Scientist: The target is the ribonuclease VapC from Gammaproteobacteria: MRYLLDTNIVIAAIKKQPAVLTKMADIQTSNLILSPIVLGELELGVLKSKWQKANAERLLIIKKRLPLIPLNAETSYHYGKLRAQLELQGTPIGANDYWIAAHTISLHAVLVTGNIREFARVENLQIENWLEL

The starting minibinder has 76 residues: QDVSDEFALALEDLFELIAEANSDGDKRAKRIFKEIIEILEKESKKNKNSGKYFDEPNSKADKAILKILKKYKKEQ

Co-folded model of the target and the binder:
């Protein structure tokens, strides 16, 4: 089972949140995966931080260890489907969150996020929150 | 010495330990990881993290963890 780590979970791992580290120790590193969307958010977060050099070095450790899985046509299909559903229901989520959810579904993975309420609206998305053990 | 460099080294060693602690039969890695988790749990009671923003890289726990990781690496 592969686990796609949302931006807030990766940051929590870098900050050594014990609940996140404990979960990571139960999963082989090759099954802890990154989306390009999440990596883009992390790169932005580094550039906006007060501690850019230090945080870029911390992010580099993550980039070296965790597989980065590209988007594909299946991702785009799920993006259109879930975004249309949520817009019809009047319950939009963040612009990047549509892509993160679609990417997770397309990989048959579990999304790991602290933002349960927003992602819970997406049908067929498996979600775990490692910030609450 | 640059404090950020020590954090990068400590973080790299920590993730290596996490991968080793996942391995069946590596009782030493699991024990050392558990020791580190206990330190981090005590620290986290003071600082709930939103998880959305990078913040200051150094903490009191980081220094203790660095000592433990250096000792672990020496033991091979």

Where do they meet?

Colleague: Binder helices 1 and 2 cover a largely hydrophobic surface including target Pro18, Leu21, Ala25 and Ile61, bordered by target Lys15, Lys16 and Arg65. A binder loop reaches target Ile11 and Trp51, while helix 3 meets target Lys16. All structures and outcomes here are computed predictions, untested by experiment.

Scientist: Binder Glu56, in that loop, rests against target Trp51. What does Glu56Phe do?

Colleague: It is predicted to be neutral and isn't kept. The ring lies against target Lys15 and Arg58, but binder Asp55 loses its salt bridge to that lysine, perhaps cancelling any gain.

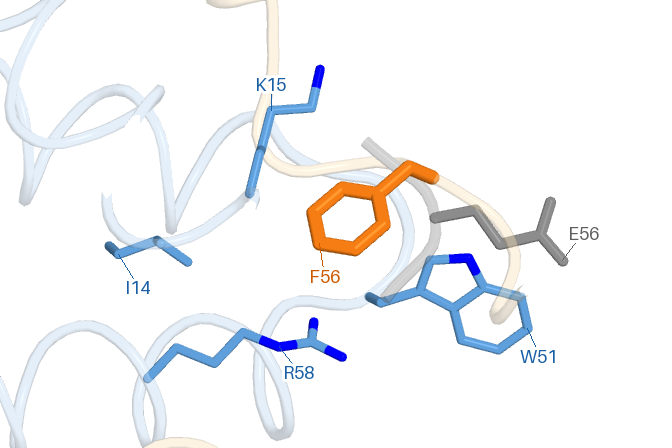
Glu56Phe, with the old side chain gray, the new one orange, and target Ile14, Lys15, Trp51 and Arg58 blue. Throughout, dashed lines are the polar contacts of just the one model drawn; the discussion ignores those that don't recur across predictions.

Scientist: Binder Glu16 pairs with target Arg65, and binder Gly51 grazes target Asn8 and Ile11. What about Glu16Asp + Gly51Ala?

Colleague: The variant ranks about level, so the start remains the incumbent. Aspartate preserves the salt bridge, and alanine reaches target Ala12 and Leu131 without evident benefit.

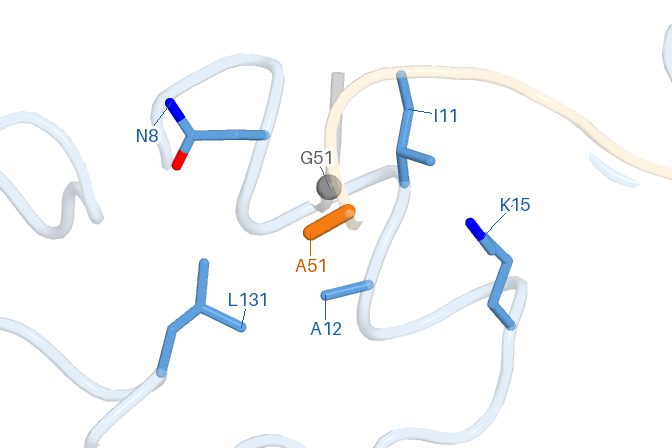
Gly51Ala with target Asn8, Ile11, Ala12, Lys15 and Leu131.

Scientist: And Leu14Tyr, where the helix 1 leucine touches target Lys16?

Colleague: It is predicted to bind far worse. No reliable pose emerges, so contacts can't explain why; possibly the larger ring doesn't fit.

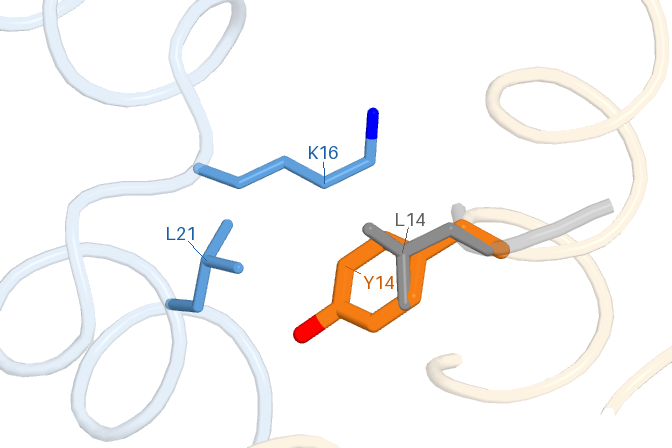
Leu14Tyr with target Lys16 and Leu21.

Scientist: Binder Phe54 sits among target Ile11, Ile14, Leu42, Gly45, Val46 and Asn55, while binder Asp62 pairs with target Lys16. How does Phe54Val + Asp62Trp fare?

Colleague: It ranks lower. Valine makes no lasting contact, and tryptophan touches the lysine without a salt bridge. The vacated pocket, the lost charge pair, or both could be responsible.

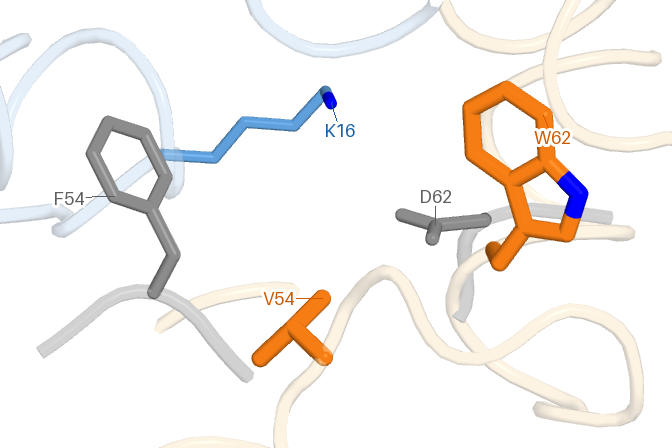
Phe54Val + Asp62Trp with target Lys16, the old binder overlaid on the new pose.

Scientist: What of Glu12Gln + Phe33Tyr? The glutamate touches target Ile61, and the helix 2 phenylalanine covers target Leu21, Thr22 and Ala25.

Colleague: Together they are expected to hurt. Glutamine keeps its contact, while tyrosine hydrogen-bonds to the backbone of target Leu21 and Thr22. Burying a hydroxyl may cost more than those bonds repay, or losing the negative charge may matter; the effects aren't separated.

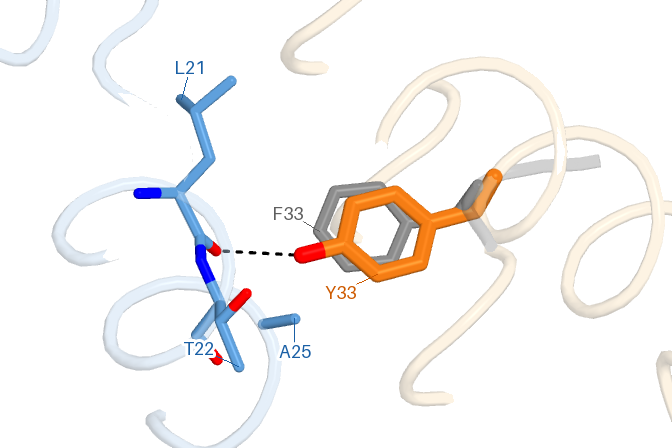
Phe33Tyr with target Leu21, Thr22 and Ala25.

Scientist: And Glu12Asp, at that same helix 1 position against target Ile61?

Colleague: It is predicted to bind better and becomes the incumbent. Aspartate keeps that contact, forms salt bridges with target Lys64 and Arg65, and adds a backbone hydrogen bond with the arginine. Since the charge is unchanged, the shorter side chain probably positions it better.

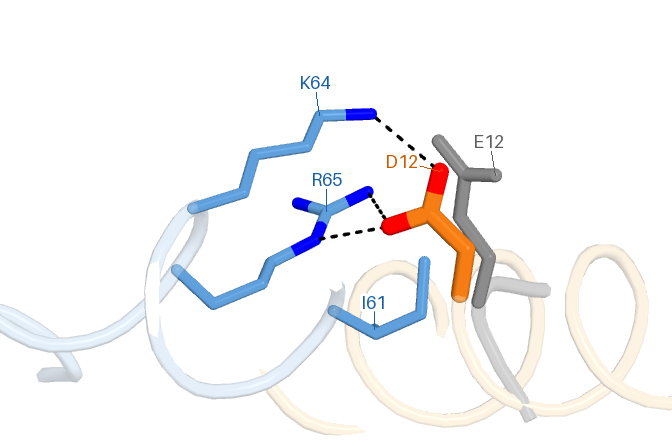
Glu12Asp with target Ile61, Lys64 and Arg65.

Scientist: Binder Ile18 contacts target Leu21, Met24 and Ala25, and binder Glu56 contacts target Trp51. What does Ile18Met + Glu56Lys do?

Colleague: This variant ranks higher, and both mutations join Glu12Asp in the incumbent. Each new residue keeps the same partners. Flexible methionine may fit its patch more closely, or lysine may suit the tryptophan ring, but neither can be credited alone.

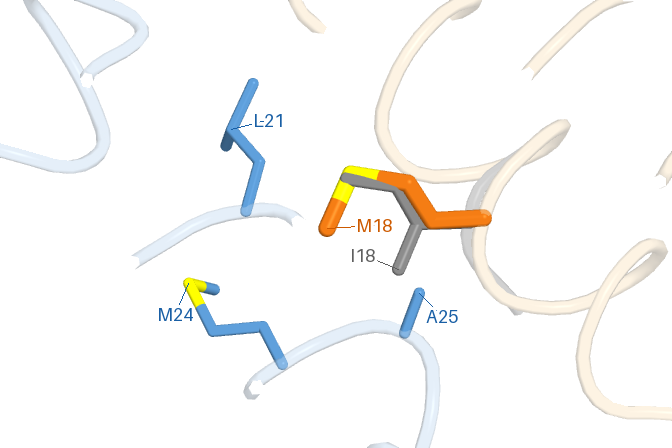
Ile18Met with target Leu21, Met24 and Ala25.

Scientist: Met18Ala + Asn58Asp changes that methionine and a loop asparagine hydrogen-bonded to target Arg58. What happens?

Colleague: The pair is predicted to be strongly deleterious. Alanine reaches only target Ala25, aspartate has no stable partner, and binder Asp12 loses its bridge to target Lys64. Uncovering the hydrophobic patch is a plausible cause, though the lost polar contacts may contribute.

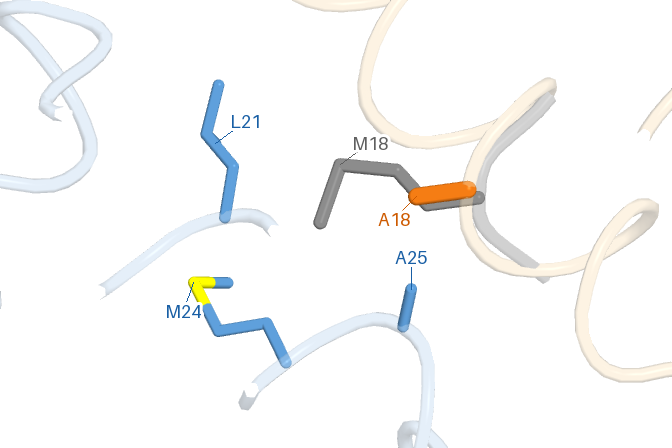
Met18Ala with target Leu21, Met24 and Ala25.

Scientist: Binder Tyr53 makes a backbone hydrogen bond to target Lys15. What about Tyr53Gly?

Colleague: It is predicted to be harmless, though it isn't adopted. Glycine makes the same bond, suggesting that the ring contributes little.

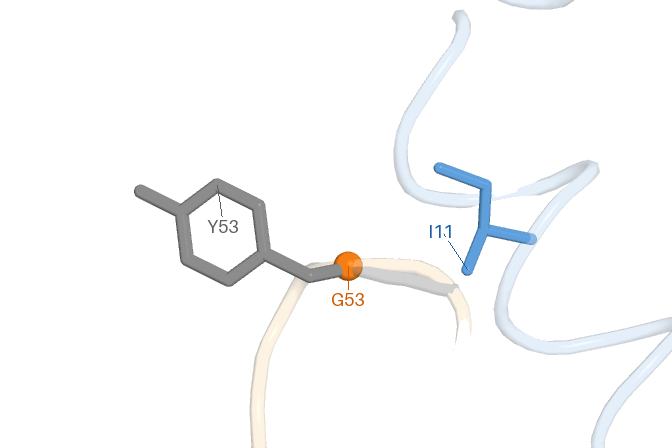
Tyr53Gly with target Ile11.

Scientist: And Glu41His, where helix 2 leans on target Pro18?

Colleague: The ranking hardly moves, and the incumbent stays. Histidine also touches the proline, so this contact apparently needs no negative charge.

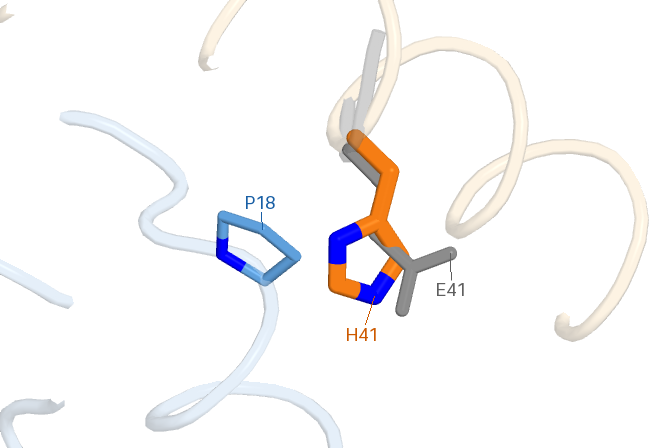
Glu41His with target Pro18.

Scientist: Binder Phe7, in helix 1, just brushes target Arg58. How does Phe7Tyr compare?

Colleague: It is expected to make little difference and is set aside. Tyrosine's contact is equally faint, probably leaving the hydroxyl little to do.

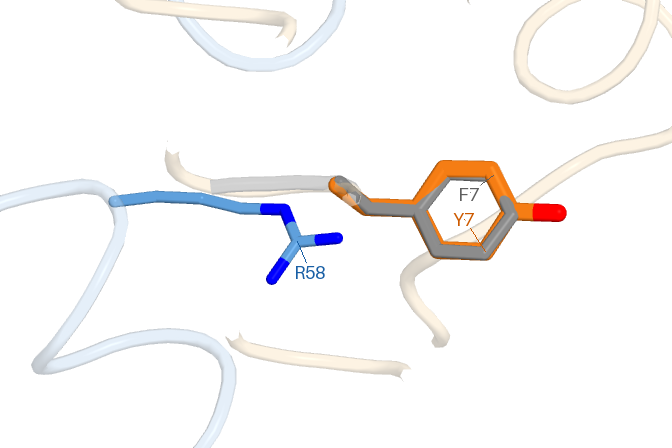
Phe7Tyr with target Arg58.

Scientist: One turn along, binder Leu11 lies against target Arg58 and Ile61. What does Leu11Val do?

Colleague: It is predicted to bind worse. Valine retains target Ile61 but loses the arginine, so it is probably too short. It also favors helices less than leucine does.

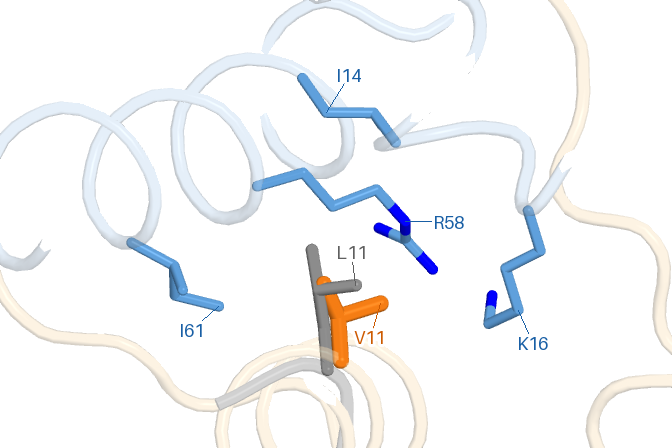
Leu11Val with target Ile14, Lys16, Arg58 and Ile61.

Scientist: What about Asp62Gln, at the helix 3 salt bridge to target Lys16?

Colleague: That mutation is predicted to be harmful. Neutral glutamine only skims the lysine, and the binder loop loses hydrogen bonds to target Asn55 and Arg58. The charge pair likely matters, consistent with the earlier variant containing Asp62Trp.

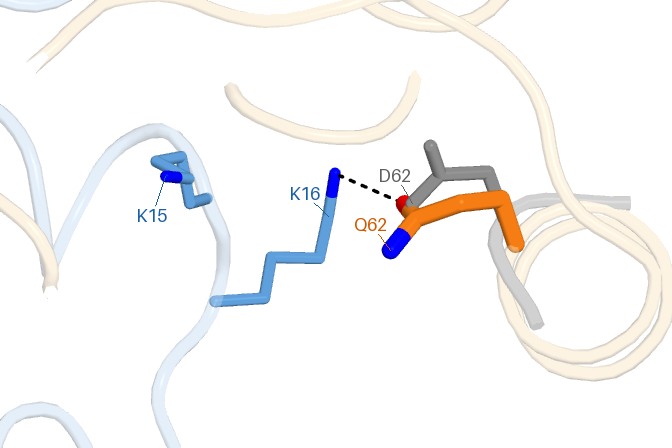
Asp62Gln with target Lys15 and Lys16.

Scientist: Binder Pro57, in the loop, touches target Trp51, Ala54 and Arg58. How does Pro57Glu fare?

Colleague: It ranks alongside the incumbent without replacing it. Glutamate finds no consistent partner, while nearby loop contacts rearrange, which may compensate.

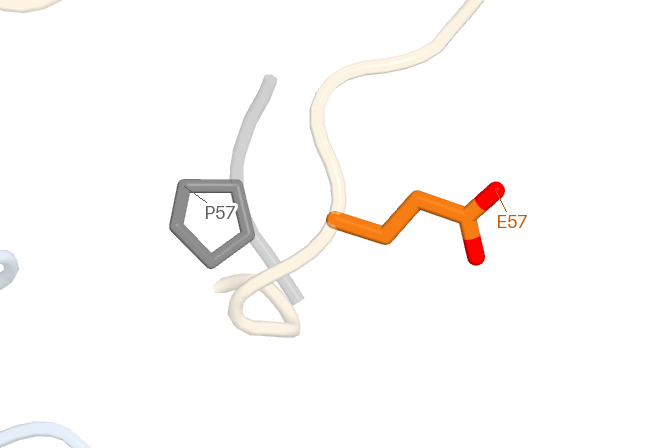
Pro57Glu, with the old binder overlaid on the new pose and no target residue near enough to show.

Scientist: And Asn49Val + Tyr53Gly? The loop asparagine has no settled contact, and the tyrosine has its backbone bond to target Lys15.

Colleague: The combination is predicted to be neutral, and neither is kept. Valine meets target Gln17, apparently to little effect, and glycine again preserves the bond.

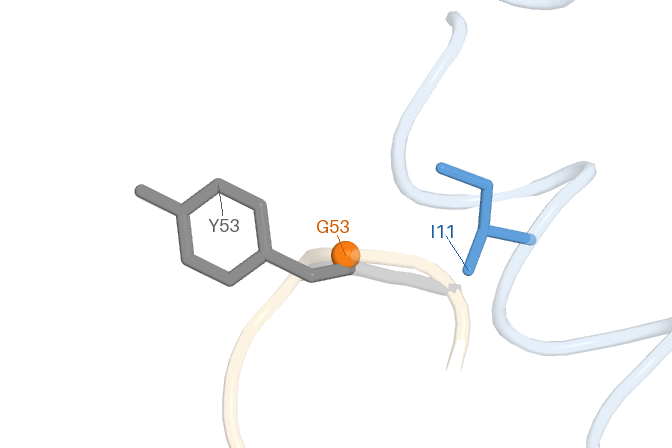
Tyr53Gly in the paired variant, with target Ile11.

Scientist: What does Pro57Ala do to the proline's contacts with target Trp51, Ala54 and Arg58?

Colleague: The variant is predicted to bind about as well, leaving the incumbent in place. Alanine only grazes target Lys16 and Arg58, while binder Ser4 and Asp5 gain contacts. With glutamate also tolerated, the proline seems dispensable.

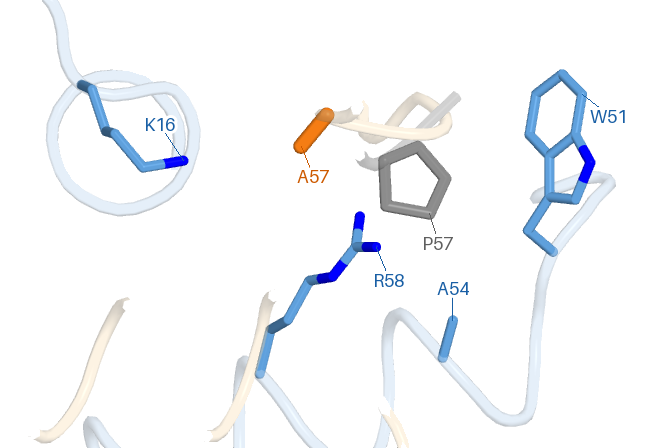
Pro57Ala with target Lys16, Trp51, Ala54 and Arg58.

Scientist: In binder helix 1, Ala21 has no regular partner, and Asn22 hydrogen-bonds to the backbone of target Ala25 and Asp26. What about Ala21Ile + Asn22Ser?

Colleague: It is expected neither to help nor to hurt, and isn't retained. Isoleucine lightly brushes target Ala25, while serine bonds to the backbone of target Ala25 and Ile27, plausibly an even exchange.

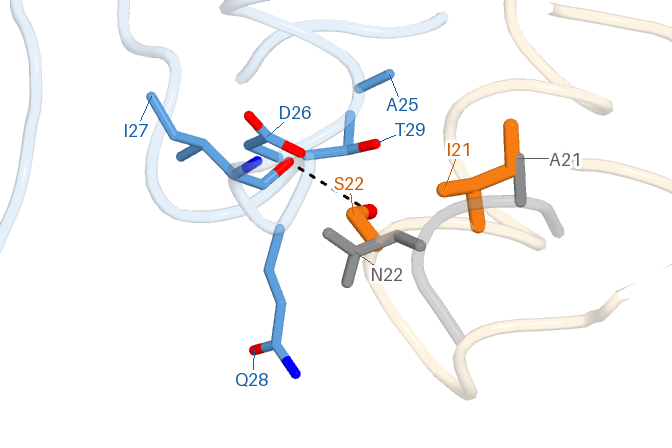
Ala21Ile + Asn22Ser with target Ala25, Asp26, Ile27, Gln28 and Thr29.

Scientist: Which design comes out best overall?

Colleague: The one carrying Glu12Asp + Ile18Met + Glu56Lys, which is predicted to bind far better than the start: QDVSDEFALALDDLFELMAEANSDGDKRAKRIFKEIIEILEKESKKNKNSGKYFDKPNSKADKAILKILKKYKKEQ

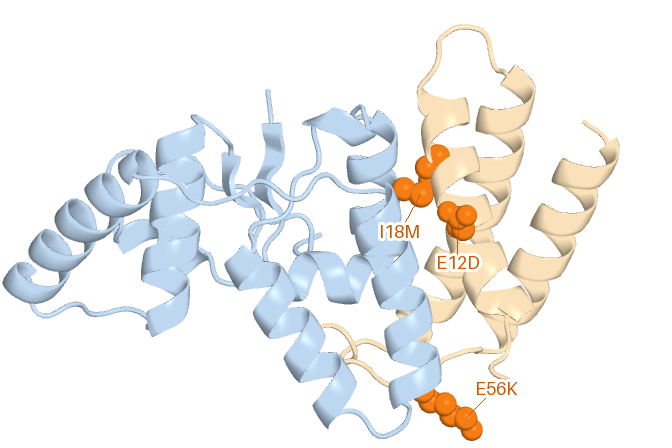
The final complex, with the target pale blue, the binder pale orange, and the side chains from Glu12Asp + Ile18Met + Glu56Lys as orange spheres.

Scientist: So what does this target want from a binder?

Colleague: The predictions favor hydrophobic packing bordered by well-placed acids. The clearest charge pairs are binder Asp12 with target Lys64 and Arg65, and binder Asp62 with target Lys16. Binder Glu16 and Asp55 add bridges to target Arg65 and Lys15, respectively.

For packing, they favor leucine over valine at binder position 11 and over tyrosine at 14. Binder Met18 and Phe33 cover the patch around target Leu21, and binder Phe54 fills the pocket by target Leu42, though support for these three, and for binder Lys56, comes from paired mutations. Binder Phe15, Ile37 and Leu40 also make hydrophobic contacts but are never varied.

Binder positions 7, 41, 53 and 57 tolerate the substitutions tried. The predictions argue against shortening the central hydrophobic side chains, putting a bulky ring at position 14, or neutralizing binder Asp62. An extra contact alone is no assurance of better predicted binding.